# Mutational analysis of an antibody Fv modelled against a fungal NADP-binding protein

On the NADP-binding protein of Dacryopinax primogenitus, the starting antibody Fv covered a helical surface of mixed charged and hydrophobic residues, the neighbouring strands, and a stretch near the end of the modelled chain.

Target sequence: MSEAQVWLVTGANSGFGKLMIELVLRRGGKCVATSIDPSALKPLEEAYRGSLLNLYLDVNNESEILAAFSEARETFGRVDVVFNNAGLLLRGVVESVPEATARKVFDVNFWGSTNVTKEAVRFFREVNGPKRGGKMVVVSSSSGIVAGPLFAHYAASKQAVEAVTVGMSKELKPEWNIQALSLSSHKNTCSTL

Starting Fv: VH: EVQLQQFGAELVKPGASVKISCKASGYIFILYIMDWVKQSHGKSLEWIGDIFALVDFTVYNQKFKGKATLTVDKSSSTAYMELRSLTSEDTAIYYCAREGFFVSSHWGQGTSVTVSS VL: DIVMTQSPSSLSVSAGEKVTMSCKSSQSLDSVFFDNLNVAWYQQKPGQPPKLLISGASNRASGVPDRFTGSGSGTDFTLTISSVQAEDLAVYYCQNNFTTPYTFGAGTKLELK

The predicted pose of the binder on its target:
């Protein structure tokens, strides 16, 4: 019953992801921290030896997603919570943002997040099993940045991932014991989908 | 402004259970940890455990495992603590506190639980 | 569990005096990741819940007067009140914020002569 939770967190090197890693670890949980800059978490590795696995992960790289979950299995045997937080902020007027830049934001925020979600569901079903299942938290928007001036592409990418999360949650079968949650601070709510 | 509403008193018999509540307002309930703290009359504070409502992550002080059960109702922003198998040693004031940046920054007024035979 | 040892158990002083109270932990509380994850200090007046005074050993909570100063690191922490006022009569608790269980000290009671 009081088994320590195992979390996998994307975007763990700064901001909200880093705070969530610290929160879980100080409460006796275990973490697979993944980011494009693992060096930011180096001091924490020493303090939490045996409870923290700190990995490089670019969410645009499907083989790295698979490798991160494989290493999570080998180290902790399961993942109870996937905190799908990796993202890029983009600031620019719609008329001026180069298309390549806007596409990269979607590659990370939408496609990267979706691919992490797909692997998380597979892991919950096939590795954890139906009795354990899992919880997936998708960060769908940041506070105060929703379709405002200068942030249209960013907001669009986060609304897209929220839509996919809602759709996928409706495809989950009850016997899989998987809960999908969308975290949206602009609505001042968390939705169980 | 952050508010944590607790009711002031429960009188219960030995061997019974009691479930006390802490209704939160003024912040996004599921994004913060709710701590529970015991204070016996004239004595220090004891951390019972806490709950992270976002993912139902509950951590207990080992001393209180089997005694206390922490739950939440997300729709009403209310945290609950159930104490079971009550004895006179459970007579105390029980506080809820919202954890802000890893410290209990806002406290309820406490619920006094009295166990008498 | 981390044991938090407070001393003295009580202090009796005149208004306007400076007081210092000690909190020692059974192991180092230095945070390797955040400066502020070690010790909190609380004030509890009779019939009231605890009120946060200090976080991270030295950071005053909002609305706490300048006369309250926290300091220390490692295993040794202090709370200082530079000029005690009547409203400061309370019990003061330190708390381990480093790791669970988040244990409290036994308290230091401050009284006026």
């Amino acid at each position: 019953m009081s088994e320590a939770q195992v979390w996998l967190v994307t975007g763990a090197n700064s901001g909200f992801g880093k705070l969530m890693i610290e929160l879980v670890l100080r409460r006796g949980g275990k973490c697979v921290a993944t980011s494009i800059d693992p060096s930011a978490l180096k001091p924490l590795e020493e303090a939490y030896r045996g409870s923290l696995l700190n990995l490089y992960l670019d969410v645009n790289n499907e083989s790295e997603i698979l490798a991160a979950f494989s290493e999570a299995r080998e180290t902790f045997g399961r993942v109870d919570v996937v905190f799908n937080n990796a993202g890029l902020l983009l600031r620019g007027v719609v008329e001026s943002v180069p298309e390549a830049t806007a596409r990269k934001v979607f590659d990370v925020n939408f496609w990267g997040s979706t691919n992490v979600t797909k692997e998380a569901v597979r892991f919950f079903r096939e590795v954890n099993g139906p009795k354990r299942g899992g919880k997936m938290v998708v960060v769908s928007s940041s506070s105060g940045i929703v379709a405002g001036p200068l942030f249209a592409h960013y907001a669009a990418s986060k609304q897209a991932v929220e839509a996919v999360t809602v759709g996928m949650s409706k495809e989950l079968k009850p016997e899989w014991n998987i809960q999908a949650l969308s975290l949206s601070s602009h609505k001042n709510t968390c939705s169980t989908l | 402004e952050v508010q944590l509403q607790q009711f002031g008193a429960e009188l219960v018999k030995p061997g019974a259970s009691v479930k006390i509540s802490c209704k939160a307002s003024g912040y996004i309930f599921i994004l913060y940890i709710m701590d529970w703290v015991k204070q016996s009359h004239g004595k220090s504070l004891e951390w019972i455990g806490d709950i992270f409502a976002l993912v139902d992550f509950t951590v207990y002080n080992q001393k209180f495992k089997g005694k206390a059960t922490l739950t939440v109702d997300k729709s009403s922003s209310t945290a609950y603590m159930e104490l079971r198998s009550l004895t006179s040693e459970d007579t105390a004031i029980y506080y809820c506190a919202r954890e802000g940046f890893f410290v209990s920054s806002h406290w309820g007024q406490g619920t006094s639980v009295t166990v008498s035979s | 569990d981390i044991v938090m040892t407070q001393s003295p158990s009580s202090l009796s002083v005149s208004a306007g005096e400076k007081v210092t109270m000690s909190c020692k932990s059974s192991q180092s509380l230095d945070s390797v990741f955040f400066d502020n994850l070690n010790v909190a200090w609380y004030q509890q007046k009779p019939g009231q819940p605890p009120k946060l005074l200090i976080s991270g050993a030295s950071n005053r909570a909002s609305g706490v007067p300048d006369r309250f100063t926290g300091s220390g690191s490692g295993t040794d922490f202090t709370l200082t009140i530079s000029s005690v006022q009547a409203e400061d009569l309370a019990v003061y608790y330190c708390q381990n914020n480093f790791t669970t269980p988040y244990t409290f000290g036994a308290g230091t009671k401050l009284e006026l002569k």

All structures were computed, and every verdict on binding was likewise a prediction, not a measurement. Numbering is sequential along each chain, without an antibody-specific scheme. Antibody residues are labelled VH or VL, and unlabelled residues belong to the target. Each mutant was compared with the parent sequence, the best design up to that point.

## 1. VH F52Y/VL Y102M

VH Phe52 lay against Met20, and VL Tyr102 hydrogen-bonded to Arg26. Computed binding fell sharply with this pair of mutations, and the parent was kept. The mutant could not be placed reliably on the target, so its contacts offered no explanation and neither mutation could be singled out.

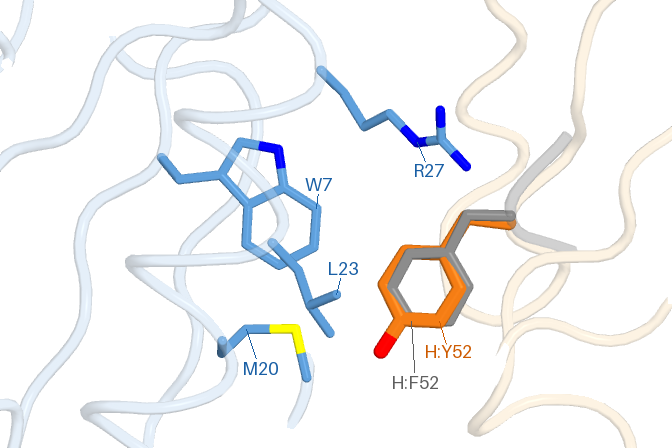
VH F52Y near Trp7, Met20, Leu23 and Arg27, with the old side chain gray, the new one orange and target residues blue. Dashes in these pictures mark polar contacts in a single prediction; the text counts only contacts that most of the models share.

## 2. VH F57W/VL F98L

In CDR-H2, VH Phe57 contacted Gln5, Val24 and Arg27, its backbone hydrogen-bonding to the arginine. VL Phe98 only grazed Arg26.

The mutant ranked far higher and became the parent sequence. VH Trp57 preserved the old contacts and also reached Trp7 and Gly29, whereas VL Leu98 remained peripheral. The broader indole ring plausibly covered this patch more completely, although the mutations were not tested separately.

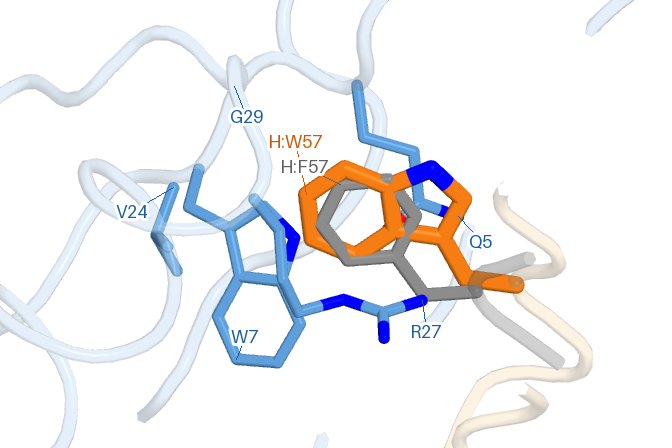
VH F57W with Gln5, Trp7, Val24, Arg27 and Gly29.

## 3. VH F101D/VL F33L

VH Phe101 rested on Leu19 and Met20, and VL Phe33 on Glu22, Arg26, Leu44 and Tyr48. Computed binding was essentially unchanged, and neither mutation was retained.

VH Asp101 made no lasting contact, while VL Leu33 settled against Lys18, Leu41 and Leu44. Either both aromatic rings were dispensable, or a loss at one site was offset at the other.

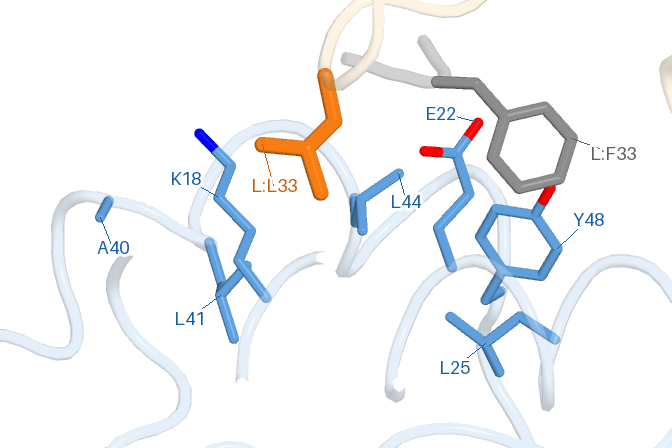
VL F33L among Lys18, Glu22, Leu41, Leu44 and Tyr48.

## 4. VH L31E/T58I

VH Leu31, in CDR-H1, packed against Leu183, and VH Thr58 brushed Arg27. Together the mutations were predicted to stabilize the complex, and both entered the parent sequence.

VH Glu31 still touched Leu183 but added hydrogen bonds to the side chains and backbones of Ser184 and Ser185. A carboxylate can accept bonds from hydroxyls and amide NH groups, which leucine cannot. This was a likely source of the gain, though VH Ile58, now against Met1, may have contributed.

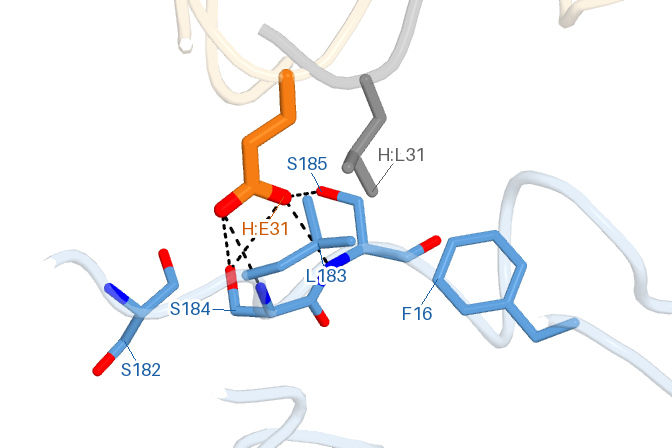
VH L31E beside Leu183, Ser184 and Ser185.

## 5. VH W57E/VL S31Y

VH Trp57 spanned Gln5, Trp7, Val24, Arg27 and Gly29, while VL Ser31 scarcely reached Glu22. The predicted effect was negative, so the parent stood.

VH Glu57 kept the Gln5 contact and formed a salt bridge with Arg27, and VL Tyr31 met Leu44 and Tyr48. These additions apparently did not repay the lost indole packing. VH Glu31 also lost its bonds to Ser185.

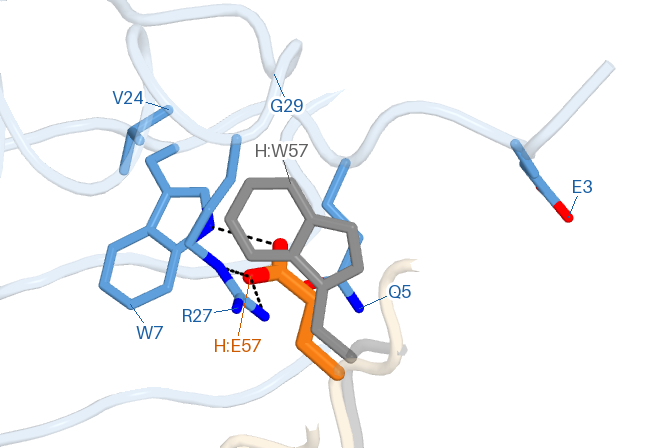
VH W57E with Gln5, Trp7, Val24, Arg27 and Gly29.

## 6. VL F33L/T99R

In the current parent, VL Phe33 contacted Lys18, Ile21, Glu22, Leu41 and Leu44, and VL Thr99 lay at the fringe of Arg26. Computed binding went up, and this mutant became the new parent.

VL Leu33 held on to Lys18, Leu41 and Leu44. VL Arg99 packed against Arg26, and the adjacent VL Thr100 gained contact with Arg27. Despite their like charges, arginines can associate through their long aliphatic segments or flat guanidinium groups. Because VL F33L had earlier appeared with a different partner, the credit could not be divided.

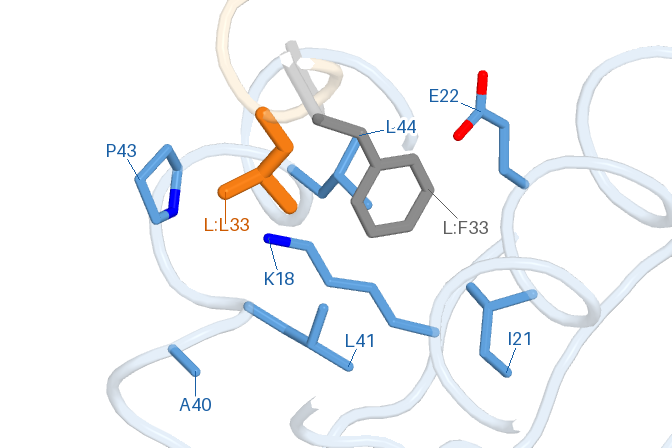
VL F33L among Lys18, Ile21, Glu22, Leu41 and Leu44.

## 7. VH V55A/D56Y

VH Val55 nestled against Trp7, Val81 and Lys135, and VH Asp56 formed a salt bridge with that lysine. The mutant ranked lower and was set aside.

VH Ala55 preserved a backbone hydrogen bond to Gln5, but its methyl group packed only against Trp7. VH Tyr56 merely skimmed Gln5. Reduced hydrophobic burial and the missing charge pair were both plausible costs.

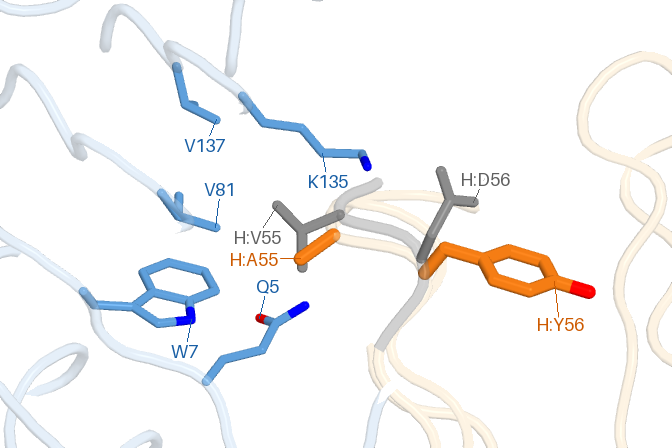
VH V55A/D56Y with Gln5, Trp7, Val81 and Lys135.

## 8. VH D56Y/VL R99D

Here the replaced residues were VH Asp56, paired with Lys135, and VL Arg99, lying along Arg26. The mutations were predicted to destabilize the complex severely and were discarded.

VH Tyr56 again left Lys135 without its salt bridge. VL Asp99 hardly touched Arg26 despite its complementary charge, and VL Thr100 lost its backbone hydrogen bond to Arg26 and its contact with Arg27. Reach may therefore have mattered more than charge at VL position 99.

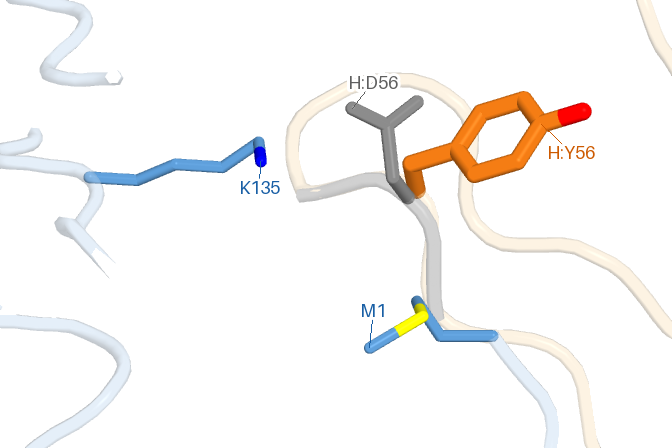
VH D56Y near Met1 and Lys135.

## 9. VH F102E/VL V32I

VH Phe102, in CDR-H3, covered Leu19, Glu22, Leu23 and Arg26, while VL Val32 touched Pro43. The mutant ranked about level with the parent, which was retained.

VH Glu102 kept only a glancing contact with Arg26, and VL Ile32 extended to Leu44. That small addition did not obviously explain why losing so much aromatic packing was tolerated.

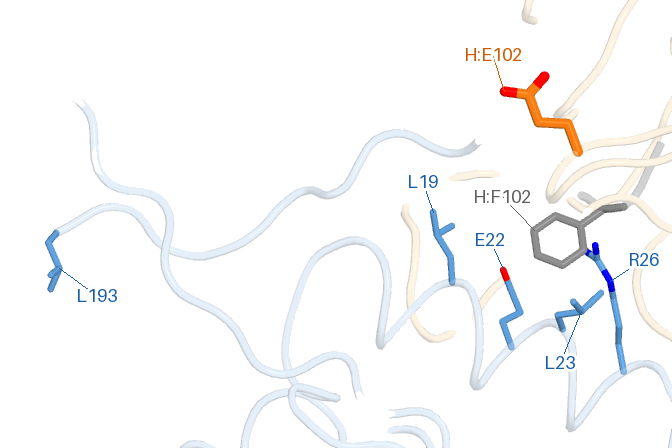
VH F102E facing Leu19, Glu22, Leu23 and Arg26.

## 10. VH I28R/VL S55I

VH Ile28 only skirted Ser184 and Ser185, and the framework residue VL Ser55 had no persistent target contact. The predicted effect was neutral, leaving the parent in place. Neither new side chain engaged the target steadily, consistent with both positions lying outside the core of the interface.

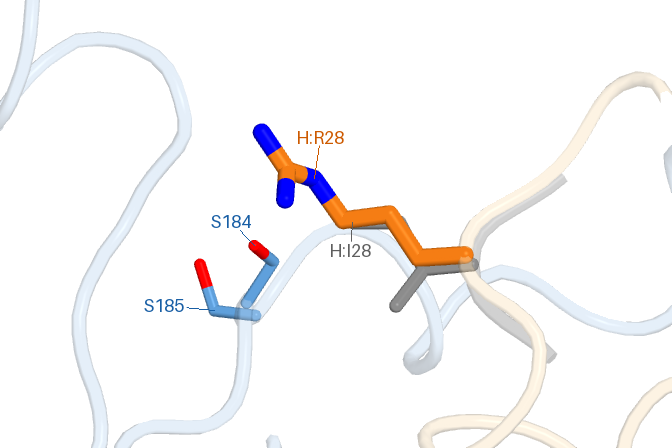
VH I28R near Ser184 and Ser185.

## 11. VH G100V/F101A

The backbone of VH Gly100 hydrogen-bonded to Thr192, and VH Phe101 now lay among Phe16, Met20, Leu23, Thr189 and Leu193. Computed binding held roughly steady, and the mutations were not adopted.

VH Ala101 barely reached the target, whereas VH Val100 packed against Thr192 and Leu193. The valine may have compensated in part, but this was the second mutant to lose the VH Phe101 ring without an evident net cost.

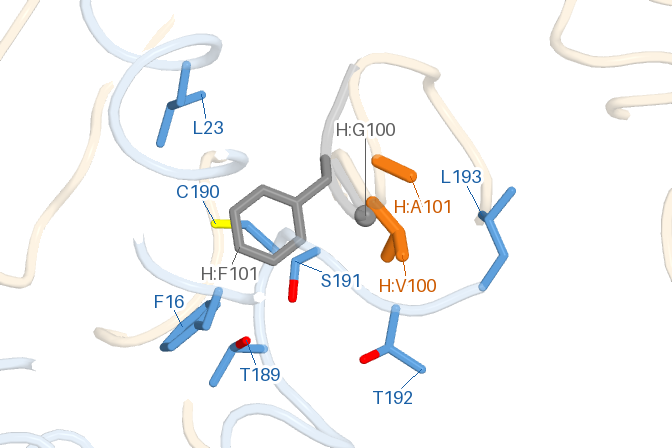
VH G100V/F101A with Phe16, Leu23, Thr189, Thr192 and Leu193.

## 12. VH W57M/VL V32T

VH Trp57 occupied its usual patch, now also packing on Glu3 and hydrogen-bonding to its backbone. VL Val32 rested on Pro43. Computed binding went down, and the parent was kept.

VL Thr32 still contacted Pro43, but VH Met57 packed only on Gln5 and Arg27. Nearby contacts rearranged, and VL Arg99 left Arg26. As with glutamate, a flexible side chain seemed a poor substitute for the broad, rigid indole.

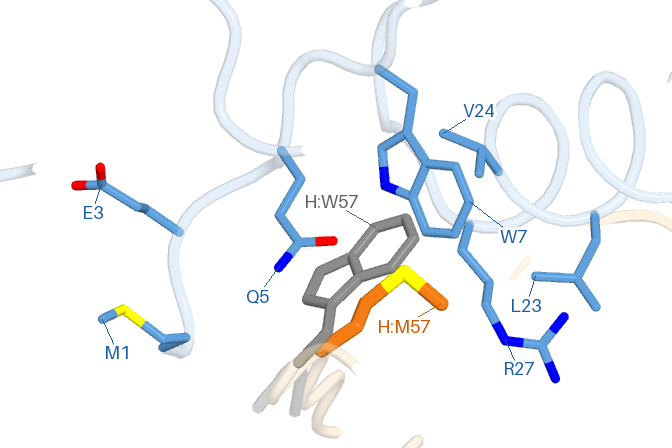
VH W57M with Glu3, Gln5, Trp7, Val24 and Arg27.

## 13. VH E31K/E99M

VH Glu31 was hydrogen-bonded to Ser184 and Ser185, while VH Glu99 had only marginal contact with Leu23. This pair was predicted to destabilize the complex and was not carried forward.

VH Lys31 touched Leu183 alone, as the original leucine had, and VH Met99 made no sustained contact. Losing the acceptor for the serines probably contributed, although CDR-H3 also gave up packing on Phe16, Glu22 and Thr189.

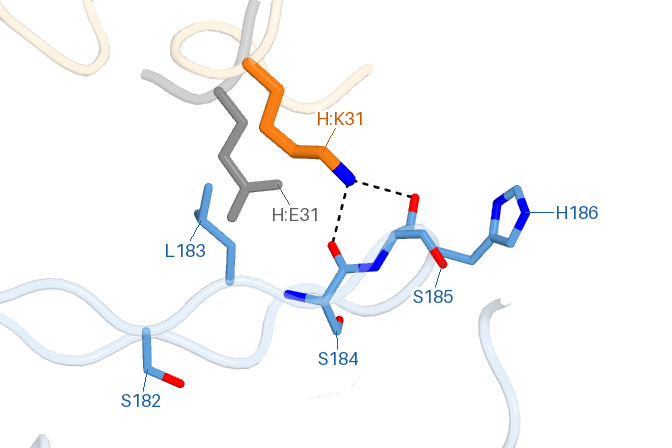
VH E31K beside Leu183, Ser184 and Ser185.

## 14. VH G100A/VL N97T

Both original residues bonded through their backbones, VH Gly100 to Thr192 and VL Asn97 to Arg26. The ranking was about the same, and the parent remained.

VL Thr97 preserved its hydrogen bond, as a main-chain interaction can when the side chain changes. VH Ala100 lost steady contact, suggesting that the bond to Thr192 contributed little.

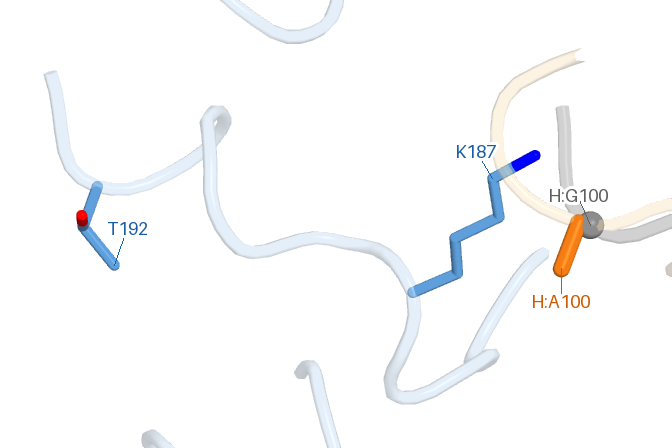
VH G100A near Lys187 and Thr192.

## The preferred design and the requirements of the target

The best design was mutant 6, which carried VH L31E/F57W/T58I and VL F33L/F98L/T99R. It ranked far higher than the starting Fv, and its interface was predicted with confidence.

Final Fv: VH: EVQLQQFGAELVKPGASVKISCKASGYIFIEYIMDWVKQSHGKSLEWIGDIFALVDWIVYNQKFKGKATLTVDKSSSTAYMELRSLTSEDTAIYYCAREGFFVSSHWGQGTSVTVSS VL: DIVMTQSPSSLSVSAGEKVTMSCKSSQSLDSVLFDNLNVAWYQQKPGQPPKLLISGASNRASGVPDRFTGSGSGTDFTLTISSVQAEDLAVYYCQNNLRTPYTFGAGTKLELK

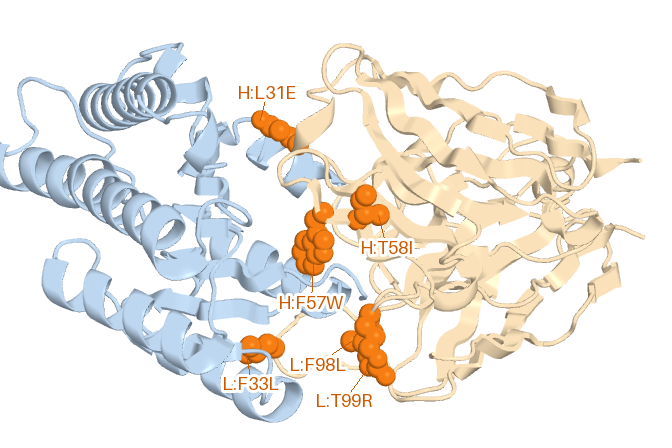
The final complex, with the target pale blue, the Fv pale orange and side chains that differ from the start shown as orange spheres.

Because mutations were made in pairs, the preferences of individual positions remained inferences. The predictions favored an interface centred on CDR-H2, with tryptophan at VH 57 across Trp7, Val24 and Arg27, valine at VH 55 against Trp7 and Val81, and aspartate at VH 56 opposite Lys135. On either side, they favored glutamate at VH 31 to accept hydrogen bonds from Ser184 and Ser185, and a long arginine at VL 99 along Arg26. Leucine sufficed at VL 33 for the Leu41 and Leu44 patch, while VH 100 to 102 tolerated change despite extensive modelled contacts.

The predictions argued against replacing the indole at VH 57 with a flexible side chain, removing the acids at VH 31 or 56, shrinking VH 55, or combining VH F52Y with VL Y102M. They also gave no support to placing acids at VH 57 or VL 99 simply because target arginines lay nearby.